Scientist: The target is a bacterial DUF4258 domain-containing protein: MKPIRLTKHARGYFERRGFTVDEVETAIRSETWQSAEKGRLECAREYEFGRDWNGCRYAWKKVNPIFVEEETEIVVITVYTFYY

The starting nanobody, numbered sequentially along its chain, is: EVQLVESGGGVVQPGGSLRLSCAASGSIFRIGLMAWYRQAPGKQRELVALIFDGGTTYSADSVKGRFTISRVNAKDTVYLQMNSLRPEDTALYYCYMISVSDEEQVAYWGQGTLVTVSS

Structure prediction before any mutation:
């Protein structure tokens, strides 16, 4: 099982996008991988949220890592989050 | 500055149909999520339907089989086809979109379009 590493760029979005490392790793380990732009991969996992984000209350959060699979590790380039 | 412009609301009899539309004004690179919410007087806002840029949809149980969400990415436009309308569907319907780019995610809300279902 390859280790997962978040780049400095991806880590810079923690607070603004509201994801955790555990949520990212869980998505990558648990969900089906799909092709993304620029030869990258993506997956997504939905979580119950039930809290405020940017002044509005949302029931769900979907965490969407964008990553590459290298020979010895998985590298997370960025993470999108969707609140709904 | 991006604004969401809703249209298609109105007054309709029970059993009738309406089609709501919402377009983003301005230039948006990628819209990852488009959705419709509604709020009836005295009630909290609720999600009606959503569609992701990959085409996956969700609809609230209260509207399943009656409402269909769709999107046209080239026009940054989302639609809600509402069939078999009931008085309990009376509400202000809001468009919601999330844009994504390498640098930023932005959530946008429309001003709402009123749907009234009454005899």
């Amino acid at each position: 099982m390859k280790p997962i590493r978040l780049t400095k760029h991806a880590r810079g979005y923690f607070e603004r996008r509201g994801f955790t490392v555990d949520e990212v790793e869980t998505a990558i380990r648990s969900e089906t991988w799909q092709s993304a732009e620029k030869g990258r991969l993506e997956c997504a996992r939905e979580y119950e949220f039930g809290r405020d984000w940017n002044g509005c209350r949302y029931a769900w959060k979907k965490v969407n890592p964008i990553f590459v699979e290298e020979e010895t590790e998985i590298v997370v380039i960025t993470v999108y989050t969707f609140y709904y | 500055e991006v604004q969401l412009v809703e249209s298609g609301g109105g007054v309709v009899q029970p059993g009738g149909s309406l089609r709501l539309s919402c377009a983003a004004s301005g230039s948006i690179f990628r819209i990852g999520l488009m959705a419709w919410y509604r709020q009836a007087p005295g009630k909290q806002r609720e999600l009606v339907a959503l569609i992701f840029d990959g085409g996956t949809t969700y609809s609230a149980d209260s509207v399943k089989g009656r409402f269909t969400i769709s999107r046209v990415n080239a026009k940054d436009t989302v639609y809600l086809q509402m069939n078999s309308l009931r008085p309990e569907d009376t509400a202000l319907y809001y468009c919601y979109m999330i844009s994504v780019s390498d640098e930023e995610q932005v959530a946008y809300w429309g001003q709402g379009t009123l749907v009234t279902v009454s005899s």

How does it sit?

Colleague: All structures and outcomes here are computed, and none is backed by experiment. The binder's L33, L50 and W-free CDR2 residue F52 gather around the target's Y84, while its I98 and V100 cover the target's F82. Binder Y96 rests against target Y58 and hydrogen-bonds to the backbone of target Y83. Further along CDR3, the loop reaches the target's Y13, R17, K38 and Y80.

Scientist: What about F to W at position 52, with E to G at position 104?

Colleague: Predicted binding is stronger, and this becomes the running best. In CDR2, W52 keeps the phenylalanine's partners, target K62, F82 and Y84, with a broader ring. In CDR3, G104 lightly brushes target Y13, R17 and Y80, where glutamate only grazed R17. Either ring size or loop flexibility could be helping.

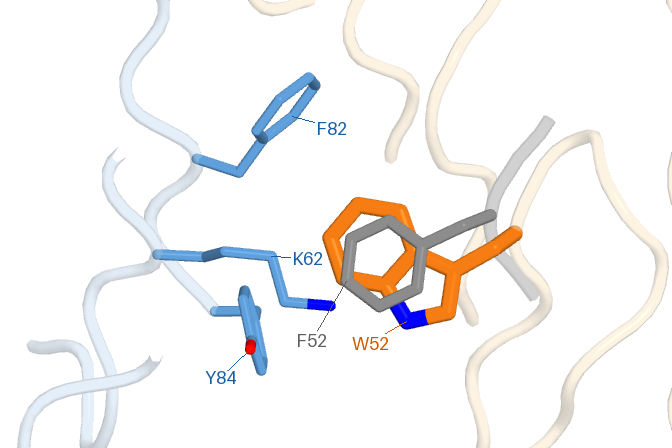
F to W at position 52 beside target K62, F82 and Y84, with the old side chain gray, the new orange and the target blue. Here and below, any dashes link polar atoms that lie close in one sampled model; the description keeps to bonds found in a majority of the models.

Scientist: R to S at position 30, L to Y at position 33 and Y to H at position 96?

Colleague: That variant ranks far lower. In CDR1, S30 gives up the salt bridge to target E37, and Y33 trades target Y84 for F82 and the Y83 backbone. H96 keeps neither of the tyrosine's contacts. Any of these could contribute.

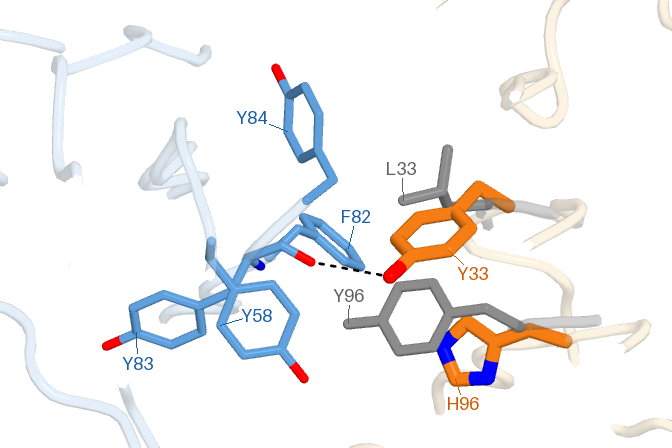
L to Y at position 33 and Y to H at position 96, with target Y58, F82, Y83 and Y84.

Scientist: R to S at position 30, W to F at position 52 and I to Q at position 98?

Colleague: Predicted binding is reduced. F52 keeps the same neighbors, and Q98 adds hydrogen bonds to the target backbone at T81 and Y83. However, the salt bridges to target E37 and K38 disappear, along with CDR3 backbone bonds to Y13 and Y80. The gains apparently fall short of the losses.

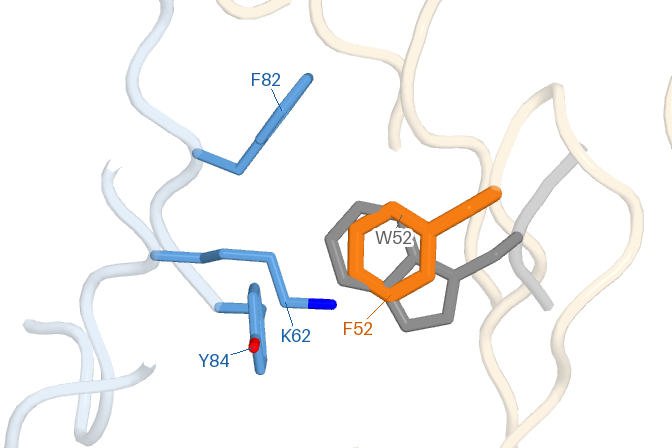
W to F at position 52, with target K62, F82 and Y84.

Scientist: Y to S at position 96 and I to L at position 98?

Colleague: It is a much poorer predicted binder. Little S96 makes no lasting contact, L98 leaves target F82 and only skims Y84, and the pose shifts. These CDR3 side chains may jointly hold the binder in register.

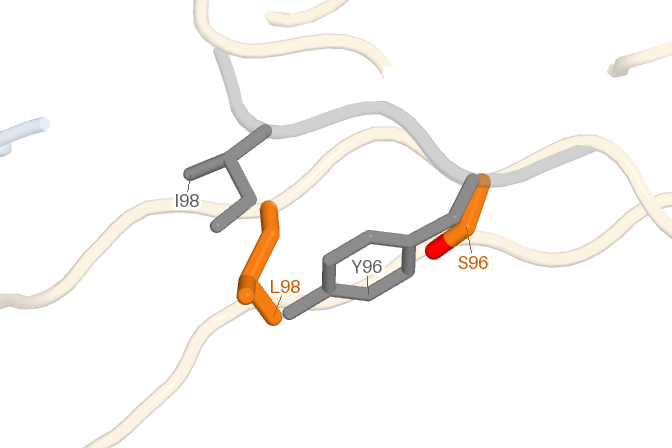
Y to S at position 96 and I to L at position 98, with the old binder overlaid on the new pose.

Scientist: Q to L at position 105 alone?

Colleague: Predicted binding is weaker. The glutamine lies against target R17 and Y80 and hydrogen-bonds to the T81 backbone. Leucine touches target Y80, T81 and F82, but its side chain cannot hydrogen-bond, which suggests this CDR3 position needs a polar tip.

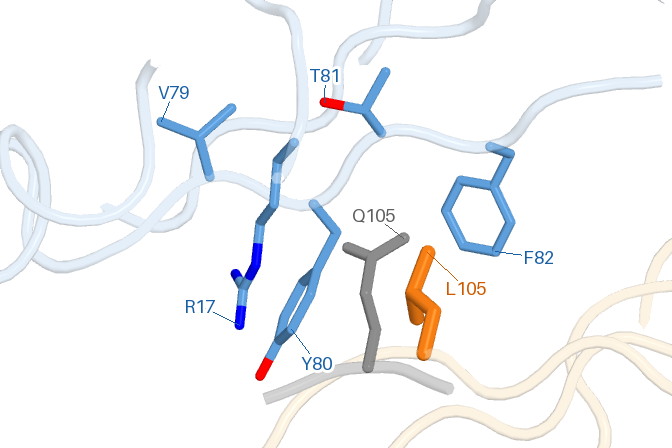
Q to L at position 105, with target R17, Y80, T81 and F82.

Scientist: R to T at position 30, L to R at position 50 and D to I at position 102?

Colleague: This ranks far below the running best. T30 and I102 forfeit the salt bridges to target E37 and K38. In CDR2, R50 replaces leucine's hydrophobic contact with target Y84 with only glancing contacts to Y84 and E46.

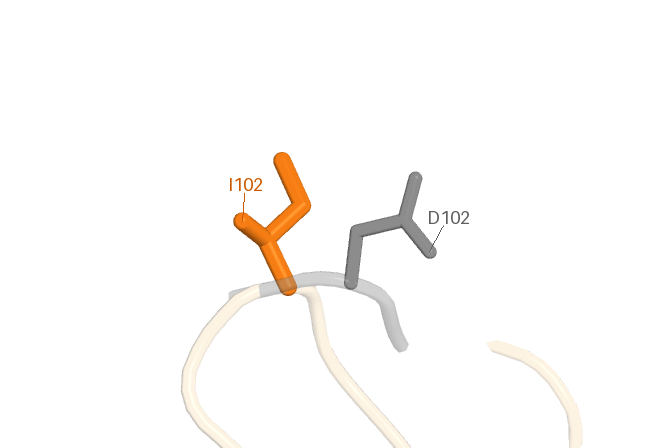
D to I at position 102, with the old binder overlaid on the new pose.

Scientist: L to I at position 50 and D to N at position 102?

Colleague: Predicted binding is much weaker. I50 still meets target Y84, though binder L33 moves from Y84 to F82. Neutral N102 cannot form the salt bridge to target K38. The mutations look conservative, but branching, charge or both may matter.

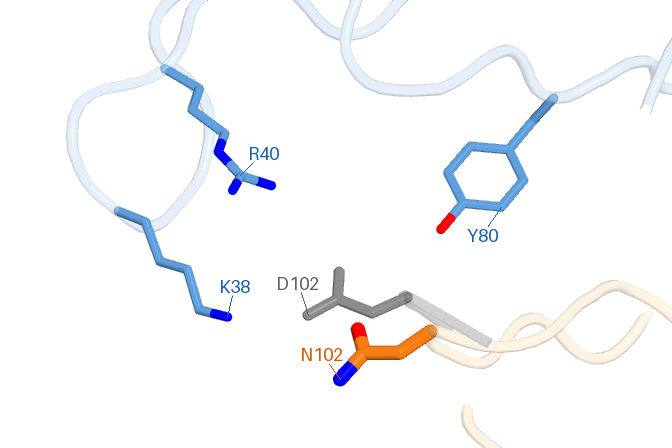
D to N at position 102, with target K38, R40 and Y80.

Scientist: Y to R at position 58, S to D at position 101 and V to P at position 106?

Colleague: Predicted binding is improved, and all three are carried forward. The binder's Y58, in CDR2, has no stable partner, whereas R58 forms a salt bridge with target E46. D101 loses a backbone bond to target Y80, binder D102 lets go of target K38, and position 106 stays out of contact. The new charge pair is a plausible cause, though proline may also stiffen CDR3.

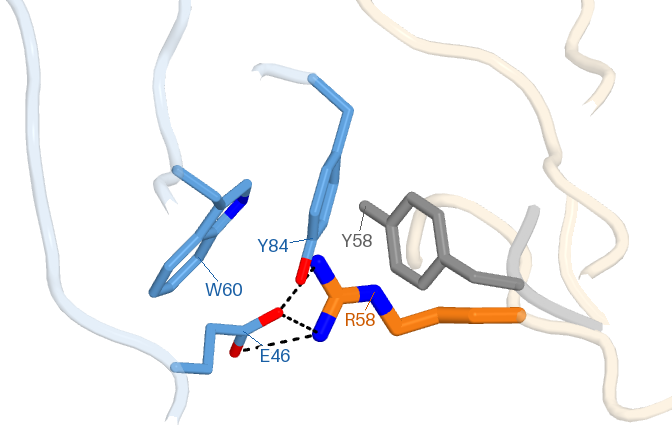
Y to R at position 58, with target E46, W60 and Y84.

Scientist: R to N at position 58 and D to I at position 102?

Colleague: That is a poorer predicted binder. N58 loses the salt bridge to target E46, while position 102 only grazes target Y13 and R17 with either residue. This supports a role for R58 without isolating it.

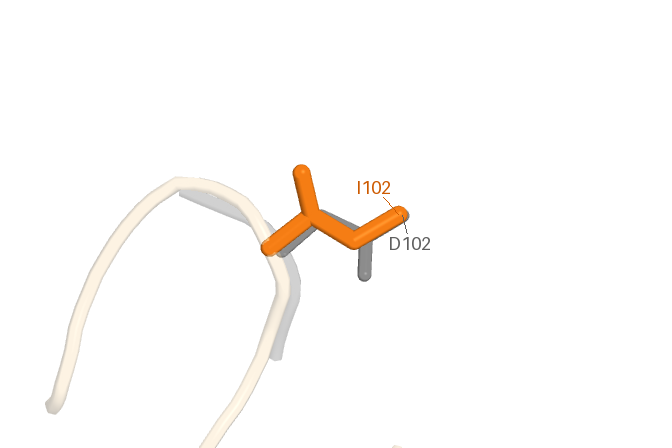
D to I at position 102, with no target residue near enough to draw.

Scientist: L to T at position 33?

Colleague: The variant ranks far lower. Leucine sits against target Y84, and with threonine no reliable binding arrangement emerges. A shorter, more polar side chain probably cannot fill that aromatic patch.

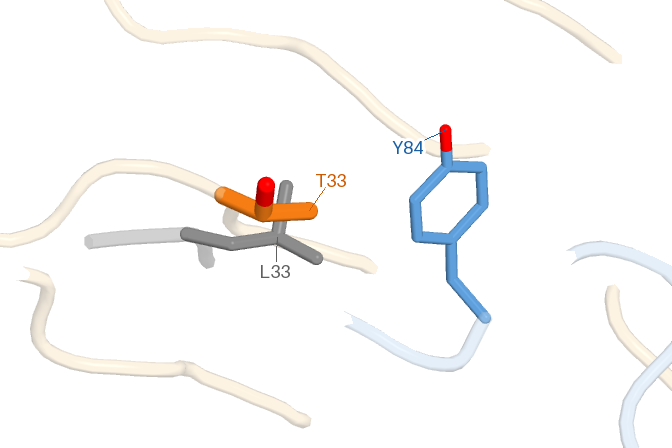
L to T at position 33, with target Y84.

Scientist: I to V at position 98 and V to L at position 100?

Colleague: This is a better predicted binder and takes over as the running best. V98 still touches target F82, while L100 keeps Y80 and F82 and adds a backbone bond to Y80. Binder L33 regains target F82, and binder D102 now hydrogen-bonds to target H9. Redistributing hydrophobic bulk may seat the loop better.

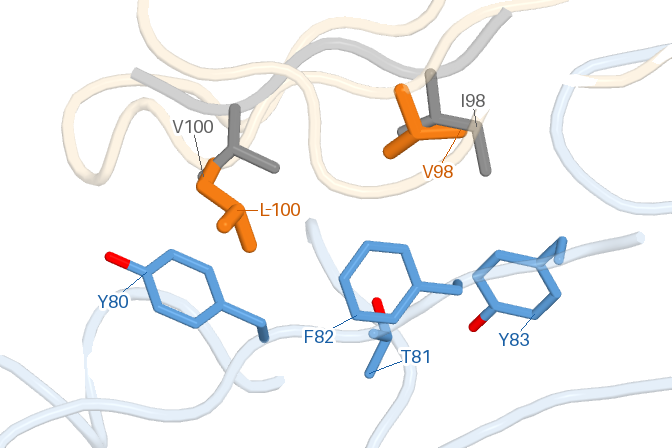
I to V at position 98 and V to L at position 100, with target Y80, T81, F82 and Y83.

Scientist: L to R at position 33, L to M at position 50 and D to P at position 102?

Colleague: Predicted binding is greatly reduced, and no trustworthy pose remains. In the running best, both leucines touch target Y84, and D102 hydrogen-bonds to target H9 and T78 and pairs with R17. Proline lacks those polar groups, and arginine brings charge to an aromatic patch, so there are several possible causes.

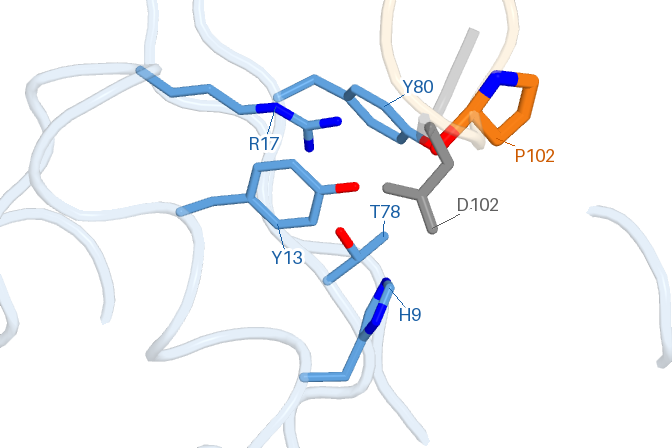
D to P at position 102, with target H9, Y13, R17, T78 and Y80.

Scientist: A to F at position 107?

Colleague: It ranks higher and is kept. The alanine has no persistent contact by this stage, but phenylalanine reaches N54 in a target loop, and binder G104 gains a backbone bond to target Y13. The ring seems to extend the interface.

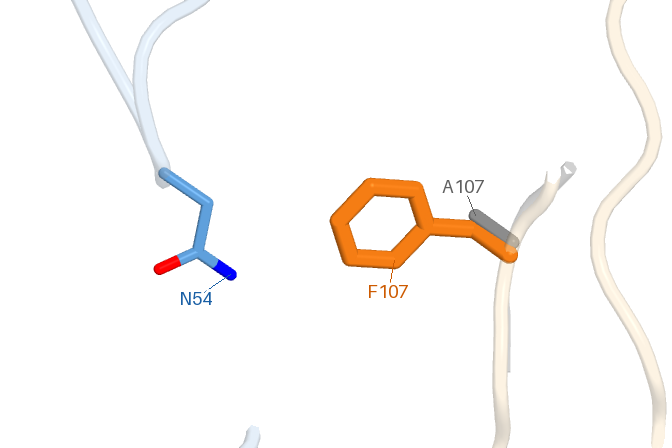
A to F at position 107, with target N54.

Scientist: Y to F at position 96 and L to I at position 100?

Colleague: Predicted binding is far weaker. F96 still meets target Y58 but, lacking the hydroxyl, loses the bond to Y83. I100 keeps its hydrophobic contacts but loses the backbone bond to target Y80, and binder D102 releases target H9 and T78. New backbone bonds to target R16 and R17 apparently do not compensate.

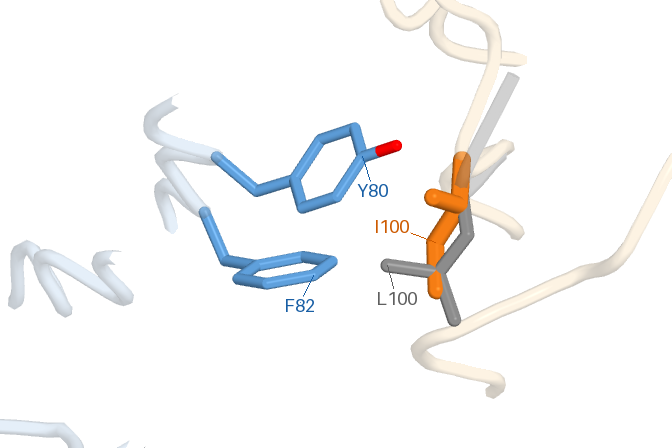
L to I at position 100, with target Y80 and F82.

Scientist: G to S at position 32 and L to Q at position 33?

Colleague: This ranks much lower, with no dependable pose. G32 only brushes target F82, whereas L33 lies against F82 and Y84. Losing leucine is the likelier cause, given the threonine result, although serine may also disturb CDR1.

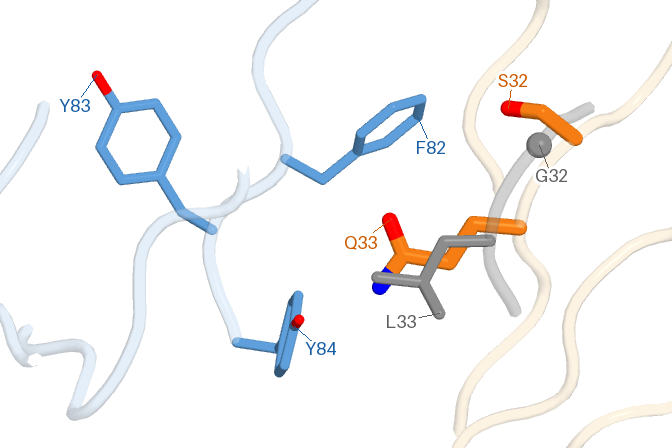
G to S at position 32 and L to Q at position 33, with target F82, Y83 and Y84.

Scientist: Y to M at position 96?

Colleague: Predicted binding is sharply reduced. Methionine just skims target Y83, losing the tyrosine's hydrogen bond and its contact with target Y58. Binder F107 also leaves target N54 for F82 and Y83. Hydrophobicity alone seems insufficient here.

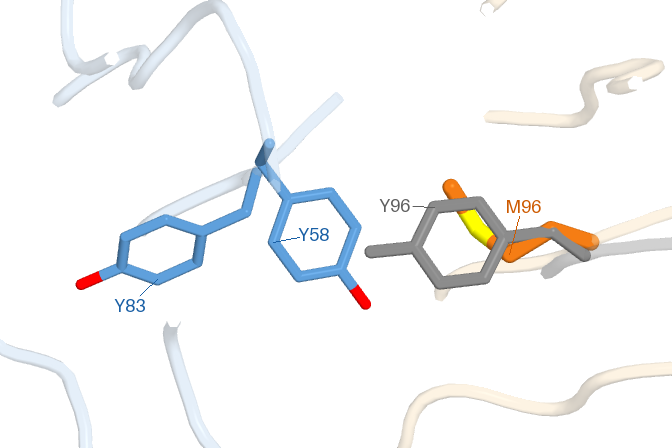
Y to M at position 96, with target Y58 and Y83.

Scientist: And Y to H at position 96 by itself?

Colleague: Predicted binding is weaker. Histidine holds neither target Y58 nor Y83, perhaps because its ring is too short, and framework W109 loses its hydrogen bond to target Y58. The contacts do not explain why it suffers less than methionine.

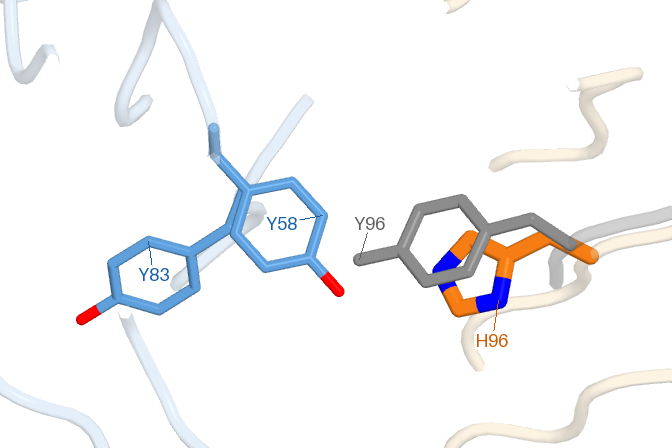
Y to H at position 96, with target Y58 and Y83.

Scientist: L to P at position 50, Y to F at position 96 and L to H at position 100?

Colleague: It is a far poorer predicted binder. P50 still touches target Y84, and H100 keeps leucine's contacts while adding a hydrogen bond to target N64. F96, however, retains only a faint contact with target Y83. Losing tyrosine could account for much of this, but proline may also distort its strand.

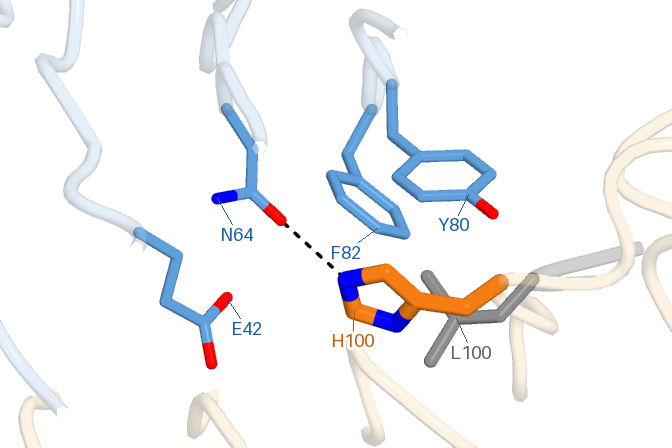
L to H at position 100, with target E42, N64, Y80 and F82.

Scientist: Which design comes out best overall?

Colleague: The one carrying W52, R58, V98, L100, D101, G104, P106 and F107. Its predicted binding is far stronger than the start's, with a confidently modelled interface: EVQLVESGGGVVQPGGSLRLSCAASGSIFRIGLMAWYRQAPGKQRELVALIWDGGTTRSADSVKGRFTISRVNAKDTVYLQMNSLRPEDTALYYCYMVSLDDEGQPFYWGQGTLVTVSS

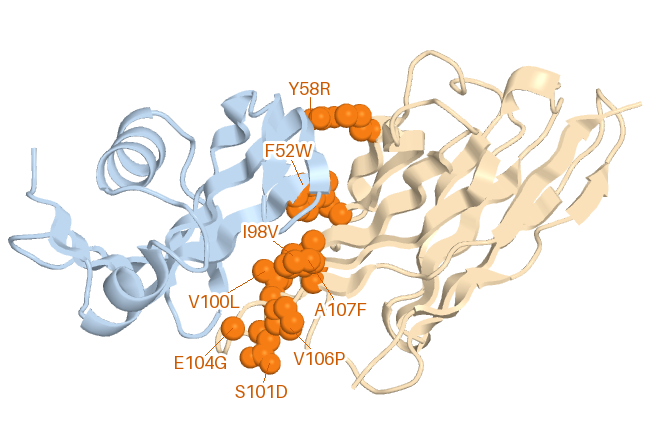
The final complex, with the target pale blue, the binder pale orange and the changed side chains as orange spheres.

Scientist: So what does this target want from a binder?

Colleague: The predictions favor hydrophobic cover for the target's aromatic strand at Y80, F82 and Y84, supplied by binder L33, L50, W52, V98 and L100. They favor tyrosine at binder position 96, combining a ring against target Y58 with a hydrogen bond to the Y83 backbone. They also prefer glutamine at 105, bonding to the target's T81 backbone, and phenylalanine at 107, reaching target N54.

Around that core, the favored design pairs binder R30 with target E37, binder R58 with target E46, and binder D102 with target R17, H9 and T78. Support for those pairings comes only from combined mutations. The predictions argue against removing these charges, putting polar residues at 33, replacing Y96, or giving up hydrogen bonding at 105.